Engineer: The target is a DUF4219 domain-containing protein from Pentapetalae, possibly just one domain of it: MASSNNSLGNGPPMFNGENYHIWEIKMKSYLKALNLWDAVENGADPPPLGPNPTLNQIKNFEEASVRKPKALTCLHSSVTDVIFTRIMAYETPKEVWDKLKEEFEGSDRVKKVKLRTLKREFEMLRMKEDETVKQYASKLMELVWAL

The starting minibinder, our first reference, has 81 residues: SLEEAYEKLEKELGKYEPDNPFVATVAWYAKLGYFELENGEGSHDELIEYLEKAYDRYKDHLKDDVKEAMEEFKEAIEESR

Computed backbone of the complex, before any changes:
């Protein structure tokens, strides 16, 4: 019996290009749970070490320095290969996050307007007296294809 | 998954001629309902009810593969609640 891979319960939520707002909320929560969201949101590097750093200052600097690469890895793991090709050129988690938001946040709004428009067109779609059921069905199928 | 079940239904409906009235009706309401659920605007219960009525009303006009895909889609909607 093959063991179930528990990474589904521990892995990031997957984004396939659809439902950006749902993915955004889930992914932000995932990154916050890993203490990585600020590396995505702010994108700031830690300040450089001064000339006389303590051992704790060096340790904190090193820990802060890996947060951006870790967040970037999480984001890369959260997208399908198709989406990855759109973001693979960006080197920081902030750039990736902002690119996904730019490309897909408006897409959800456009989809909602399109859905309402198509629903209105469907309600206005009337079978004419000289129209066969098949002719009406073809018009309905055109709305299906437009959706 | 809900997406996989919808895509299977879409594929089976696509095997018919586009002027088939039973297919066009099911295709429209299934697609509209699926996208409404994905956008957070739809009702799981209303889509399930539609699918049950369409199955009963159109079963003699739809191939077994479509009917199976409709049942799988209904089950996936229930699991996505």

What is the site like?

Analyst: It is mostly helical. Hydrophobic target residues, including L115, L118, F122, M141 and V144, lie among charged ones such as K112, K119 and K134. The binder meets them with its second helix and the flanking loops. All structures and binding changes here are computed, and none is confirmed by measurement.

Engineer: The first mutant carries E36D and E41Y. Binder E36 forms a salt bridge with target K119, and E41 rests against target K112. What happens to the bound state?

Analyst: It is predicted to be destabilised. The mutant has no reliable placement on the target, so I cannot tell whether the shorter acid, the new ring or their combination is responsible.

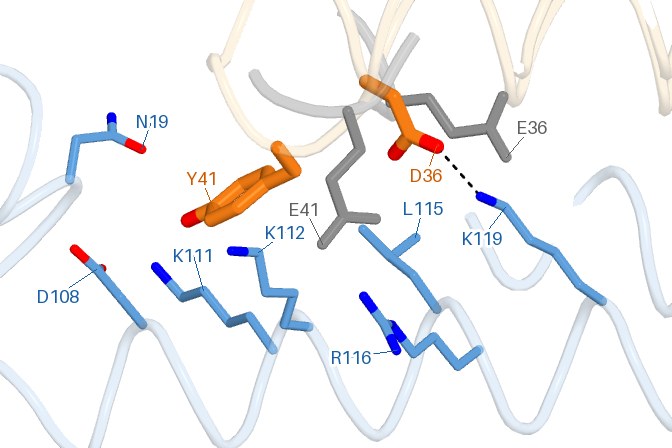
E41Y and E36D near target K112 and K119, with old side chains gray, new ones orange and target residues blue. In every panel, a dashed line is a polar contact in that particular model; some don't hold up in repeat predictions, and the text doesn't count them.

Engineer: Do W28F, F35L and E36D leave affinity intact? Binder W28 sits among target L118, F122, L140, L143 and V144, F35 touches target L147, and E36 pairs with target K119.

Analyst: No, predicted affinity drops. All three side chains shrink, but without a dependable pose the cause stays unclear.

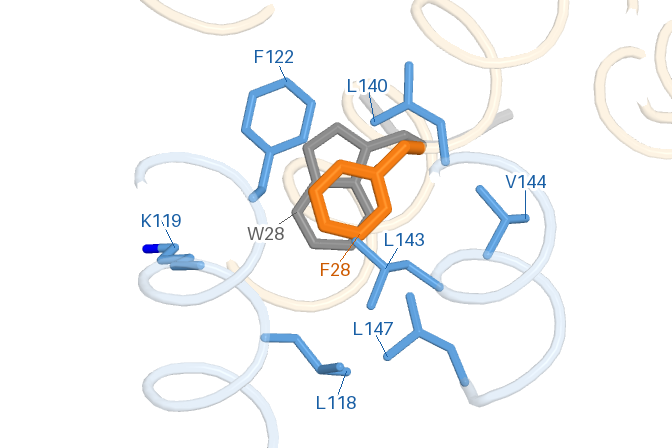
W28F among target L118, F122, L140 and V144.

Engineer: Binder D19 lies against target K134. K31 hydrogen-bonds to the target's V144 backbone and, like F35, touches its L147. D19T, K31R and F35L: good idea or bad?

Analyst: Bad, as predicted binding falls. No clear pose emerges. Losing the acid beside a lysine or disturbing the backbone bond could contribute.

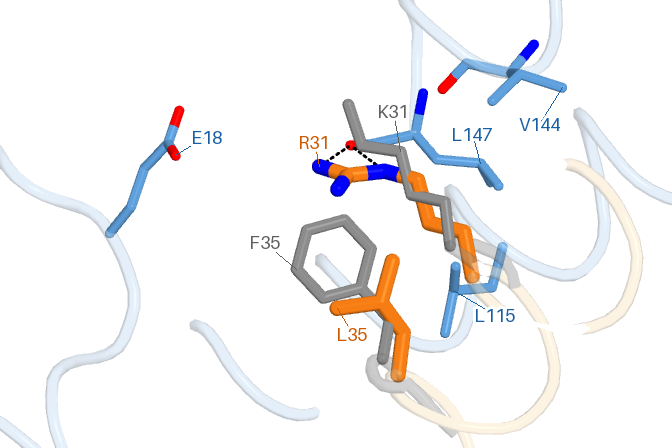
K31R and F35L near target V144 and L147.

Engineer: Does pairing W28F with E41Y give the target a stronger partner? Binder W28 occupies the hydrophobic patch around target F122, and E41 is by target K112.

Analyst: Yes, a stronger one in the prediction, and it becomes the reference. F28 gives up target L140 but adds K119 and L147, while Y41 stays against K112. Binder P21 gains target Y136, T25 reaches F122, and Y29 hydrogen-bonds to E123. Binder A24 leaves target A137, and E36 loses its salt bridge.

The smaller ring may let the helix settle differently. Both substitutions appeared in weaker mutants alongside E36D, so their effects seem to depend on context, and neither earns sole credit.

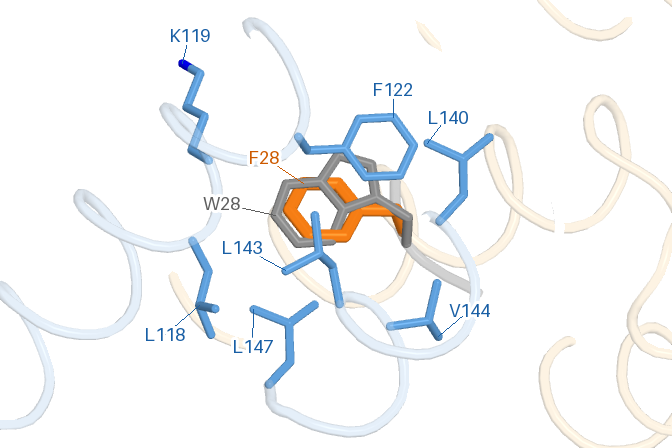
W28F with target L118, K119, F122, L143 and L147.

Engineer: How do L32K and N39D affect the favourability of binding? Binder L32 contacts target L115, K119 and L147, while N39 only grazes target N19, I22 and K111.

Analyst: Computed favourability goes down sharply, with no settled pose. Lysine would put a charge between leucines and near another positive charge, a plausible cost, though N39D may contribute.

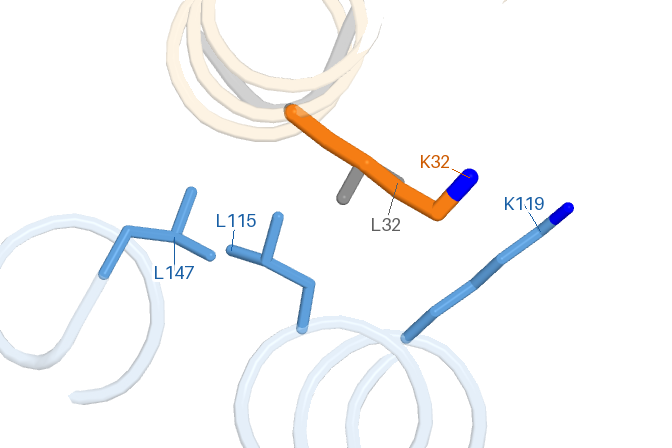
L32K overlaid on the reference pose, with target L115, K119 and L147.

Engineer: Does the binder do better with F28Y, Y29H and L32I? F28 fills the hydrophobic patch, Y29 touches target F122 and bonds to its E123, and L32 lies beside target L115.

Analyst: No, it is predicted to do much worse, and its position is uncertain. These changes look conservative, but a buried hydroxyl, a shorter reach to target E123 or isoleucine's branching could each spoil a close fit.

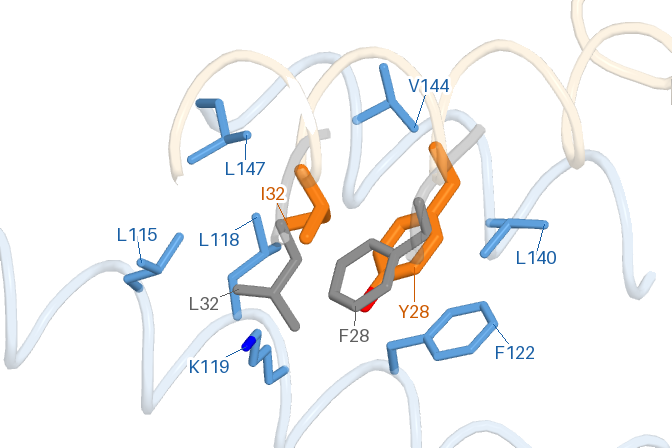
F28Y and L32I near target L115, L118 and F122.

Engineer: Binder F28 and Y29 both touch target F122, and Y29 also bonds to target E123. What do F28R and Y29L do to the bound state?

Analyst: The modelled complex is greatly destabilised, with no trustworthy arrangement. Arginine brings charge into a hydrophobic patch and leucine cannot make the side-chain hydrogen bond, so both are suspects.

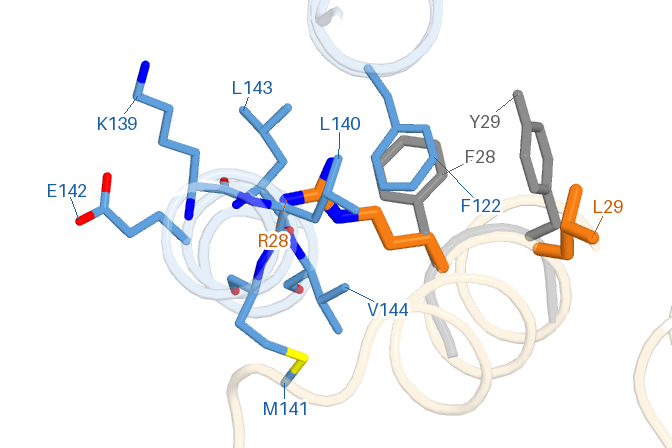
F28R and Y29L overlaid on the reference pose, near target F122, L143 and V144.

Engineer: Does affinity survive Y29K and N39F? Binder Y29 contacts target F122 and E123, and N39 brushes target N19, I22 and K111.

Analyst: No, computed affinity falls steeply and the pose is unresolved. Lysine could pair with target E123 but lacks a ring to set against F122. Phenylalanine may also be awkward at the site's polar edge.

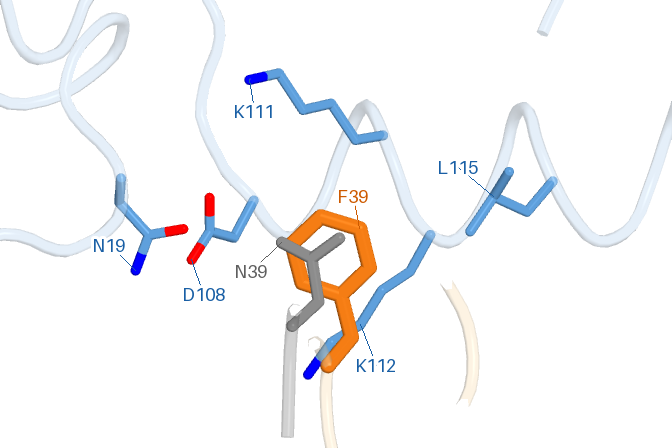
N39F near target N19, K111 and L115.

Engineer: Are Y29D and E38D a good idea? Binder Y29 has those contacts with target F122 and E123, whereas E38 has no lasting contact.

Analyst: A very bad one for predicted binding, leaving no credible pose. I suspect Y29D more, since it removes the ring and brings an acid near target E123, but it is not isolated.

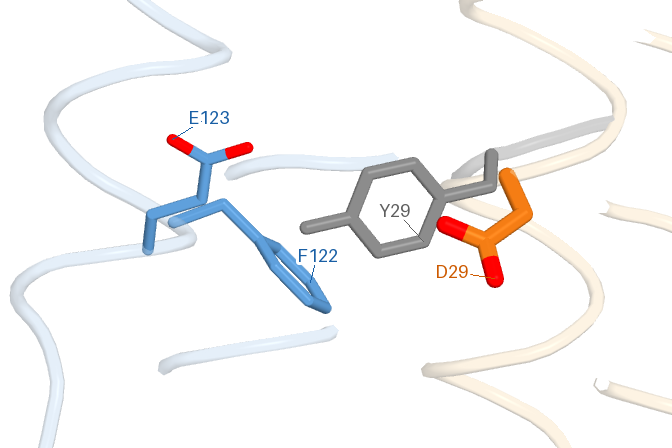
Y29D overlaid on the reference pose, beside target F122 and E123.

Engineer: Binder A24 meets target L140 and M141, T25 meets F122, and A27 meets V144. Do A24E, T25L and A27L make a stronger partner?

Analyst: No, a far weaker one is predicted, without a dependable placement. All three add bulk. Glutamate at 24 seems especially ill suited, putting charge where alanine fits against hydrophobic side chains.

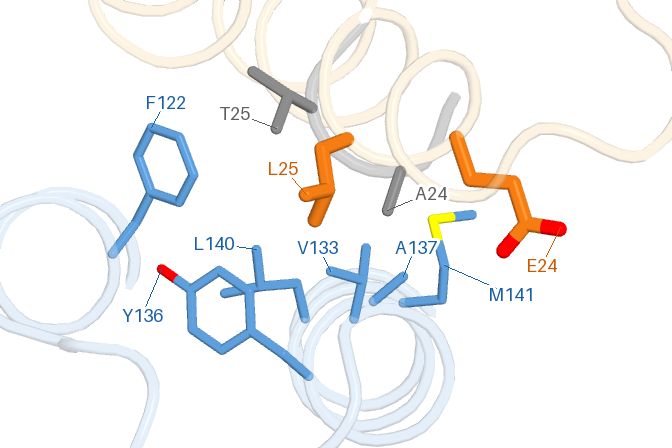
T25L and A24E near target F122, L140 and M141.

Engineer: How does favourability respond to F28R with E38K? Binder F28 nestles among target L118, F122 and V144, while E38 has no steady partner.

Analyst: It drops heavily in the prediction, and no firm pose results. F28R has now fared badly with different companions, suggesting that the patch resists charge.

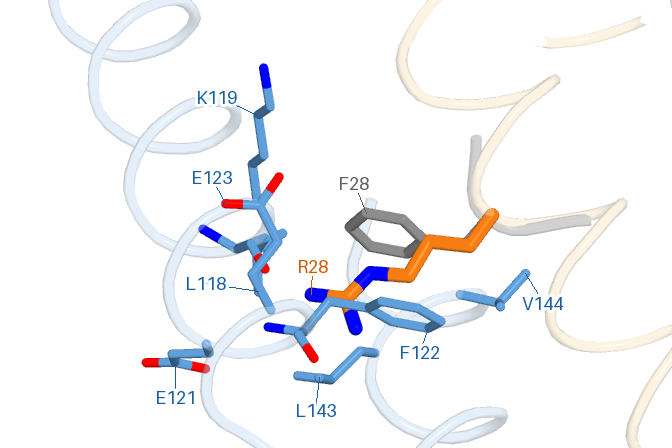
F28R overlaid on the reference pose, among target L118, F122 and V144.

Engineer: Is binding better with P18W, P21M and K31L? Binder P18 touches target W145, P21 lies against V133, Y136 and A137, and K31 bonds to the V144 backbone and touches L147.

Analyst: No, predicted binding is far worse, with the placement in doubt. The prolines may shape the loop and the start of the helix, and leucine cannot replace the lysine's hydrogen bond.

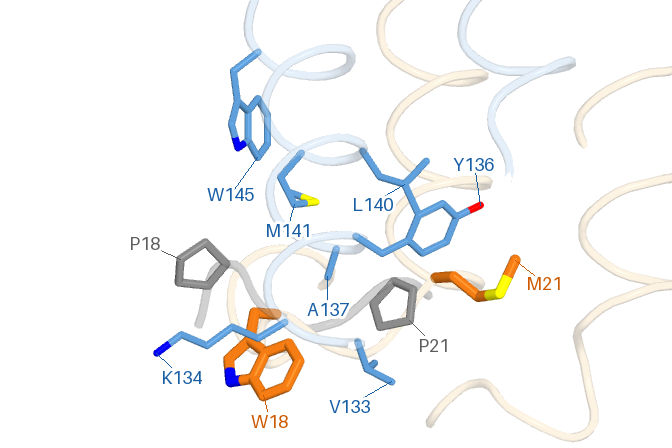
P21M and P18W near target V133, Y136, A137 and W145.

Engineer: How does the bound state take L32R, F35L and N39F? Binder L32 and F35 share target L115 and L147. L32 also touches target K119, and N39 skims the edge near K111.

Analyst: It is expected to be strongly destabilised, and no pose is convincing. Arginine at 32 would repeat lysine's mismatch with this surface, though the other substitutions cloud the reading.

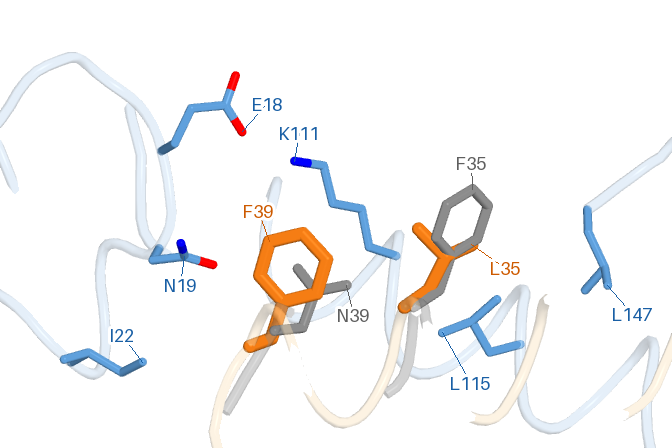
N39F and F35L overlaid on the reference pose, near target K111, L115 and L147.

Engineer: Do E17I, F35L and E36D leave affinity intact? Binder E17 has no stable contact, F35 lies against target L115 and L147, and E36 now just grazes L115.

Analyst: Predicted affinity actually increases, making this the new reference. I17 reaches target M141, L35 keeps both leucine contacts, and D36 forms a salt bridge with target R116. Binder N39 gains a hydrogen bond to target K111, while P18 leaves W145.

Added hydrophobic contact and a new charge pair plausibly help, though the credit cannot be divided. F35L and E36D both appeared in weaker mutants, so those losses did not rule them out.

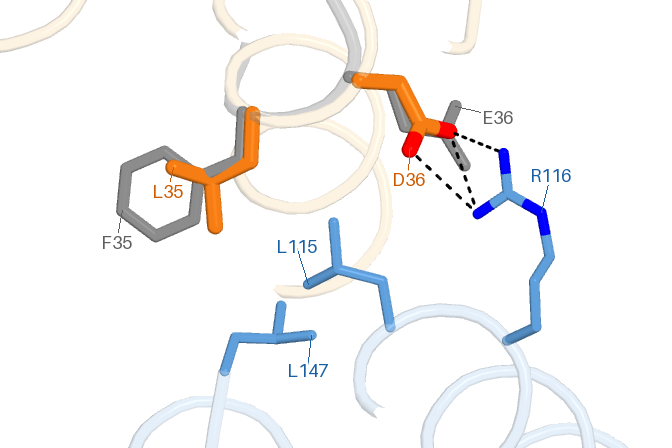
F35L and E36D with target L115, R116 and L147.

Engineer: I17M, A24V and L32E: good or bad for binding? Binder I17 touches target M141, A24 meets L140 and M141, and L32 meets L115, K119 and L147.

Analyst: Very bad, by prediction, with no reliable pose. Charge of either sign at 32 now accompanies large losses, suggesting a need for a hydrophobic side chain. Valine may also crowd position 24.

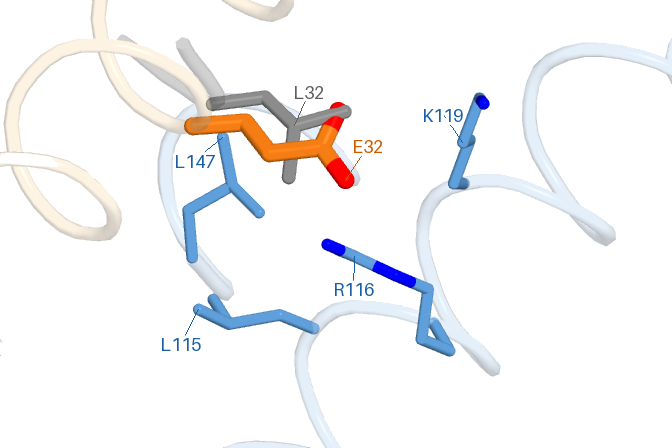
L32E overlaid on the reference pose, near target L115, K119 and L147.

Engineer: Does the target get a stronger partner from F28K, L35K and E38K? Binder F28 fills the central patch, L35 contacts target L115 and L147, and E38 lightly touches target N19 and I22.

Analyst: No, the predicted partner is much weaker and has no clear position. Two hydrophobic contacts give way to charges, and the added lysines may also be repelled by the target's own.

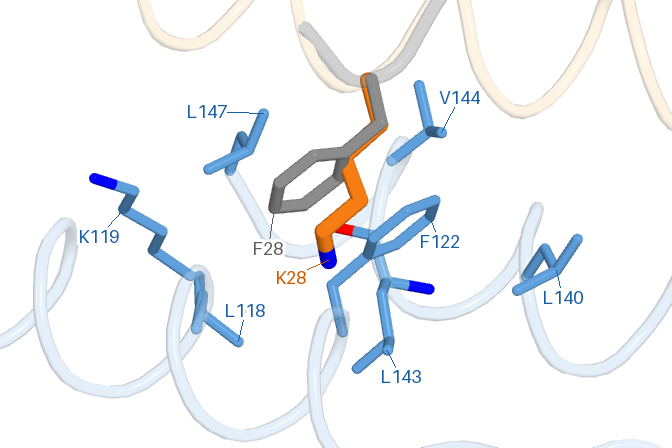
F28K overlaid on the reference pose, among target L118, F122 and L143.

Engineer: How do D19N, F28A and Y41M affect favourability? Binder D19 now forms a salt bridge with target K134, and F28 occupies the patch. Y41 bonds to the target's D108 backbone and lies against K111, K112 and L115.

Analyst: Computed favourability plunges, and the pose is undetermined. The mutant removes a charge, a central ring and a bonding hydroxyl together, and any could matter.

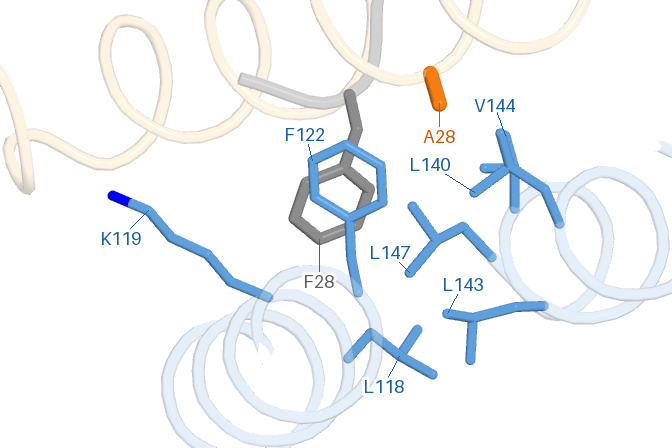
F28A among target L118, F122, L143 and V144.

Engineer: Does it bind better with N20S, A27L and K53L? Binder N20 grazes target A137, A27 touches target V144, and K53, in the third helix, makes no regular contact.

Analyst: Yes, predicted binding is better, and this becomes the reference. L27 spans target M141 and V144, while S20 still only brushes A137 and L53 has no steady contact. Binder I17 adds target W145, P18 makes a backbone-to-backbone hydrogen bond with S138, and Y50 reaches K119.

The larger leucine may cover more hydrophobic surface, though indirect effects from the other two are possible. Its earlier poor showing may reflect A24E or T25L.

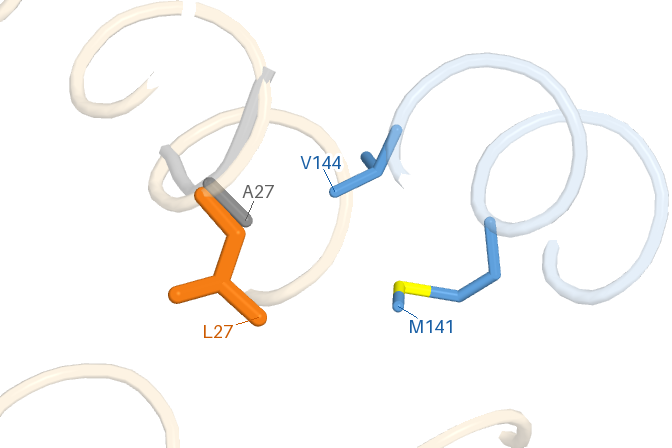
A27L beside target M141 and V144.

Engineer: What becomes of the bound state with F28K and N39D? Binder F28 still sits in the patch, and N39 hydrogen-bonds to target K111.

Analyst: It is predicted to be severely destabilised, without a dependable pose. Aspartate could in principle pair with target K111, so I lean towards the lysine in the hydrophobic patch as the cause.

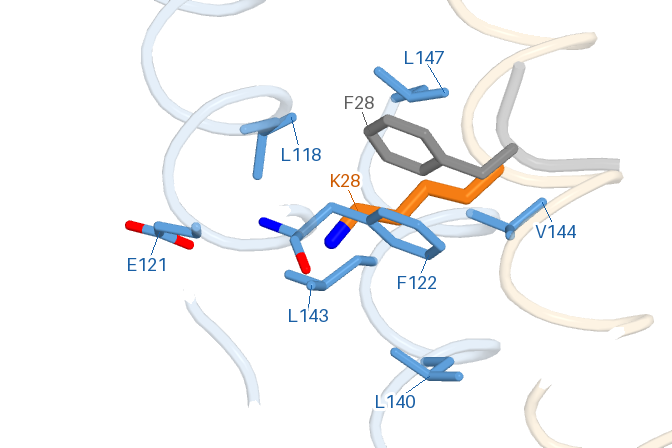
F28K overlaid on the reference pose, among target L118, F122 and V144.

Engineer: Which design is best overall?

Analyst: The one carrying E17I, N20S, A27L, W28F, F35L, E36D, E41Y and K53L. It is predicted to bind far better than the start, with a confidently modelled interface: SLEEAYEKLEKELGKYIPDSPFVATVLFYAKLGYLDLENGYGSHDELIEYLELAYDRYKDHLKDDVKEAMEEFKEAIEESR

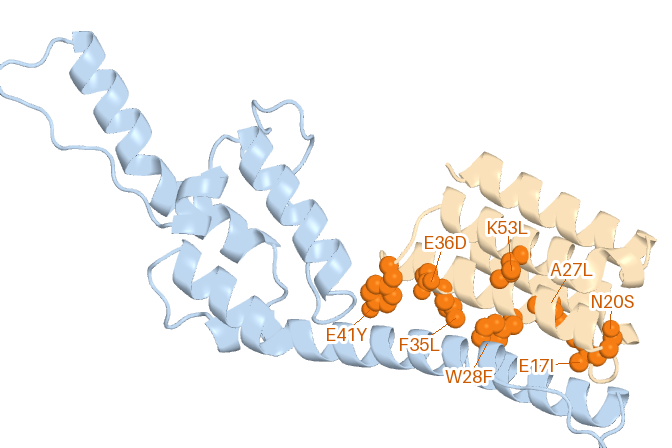
The final complex, with the target pale blue, the binder pale orange and side chains changed from the start as orange spheres.

Engineer: So what does this target want from a binder?

Analyst: The predictions favour a hydrophobic helix face. At its centre, binder F28 sits among target L118, F122, L143 and V144. L32 and L35 cover target L115 and L147, while L27 and I17 cover M141. Compact P21 and A24 fit against target Y136 and L140, respectively.

Around that core, they favour well-placed polar groups: binder Y29 to target E123, K31 to the V144 backbone, D36 to R116, N39 to K111, and Y41 to the D108 backbone.

They argue against charge at binder positions 28 and 32, alanine or tyrosine at 28, extra bulk at 24, and replacing Y29. Every mutant combines substitutions, so these preferences are inferences, and a substitution from a weaker mutant can still belong in a design predicted to be stronger.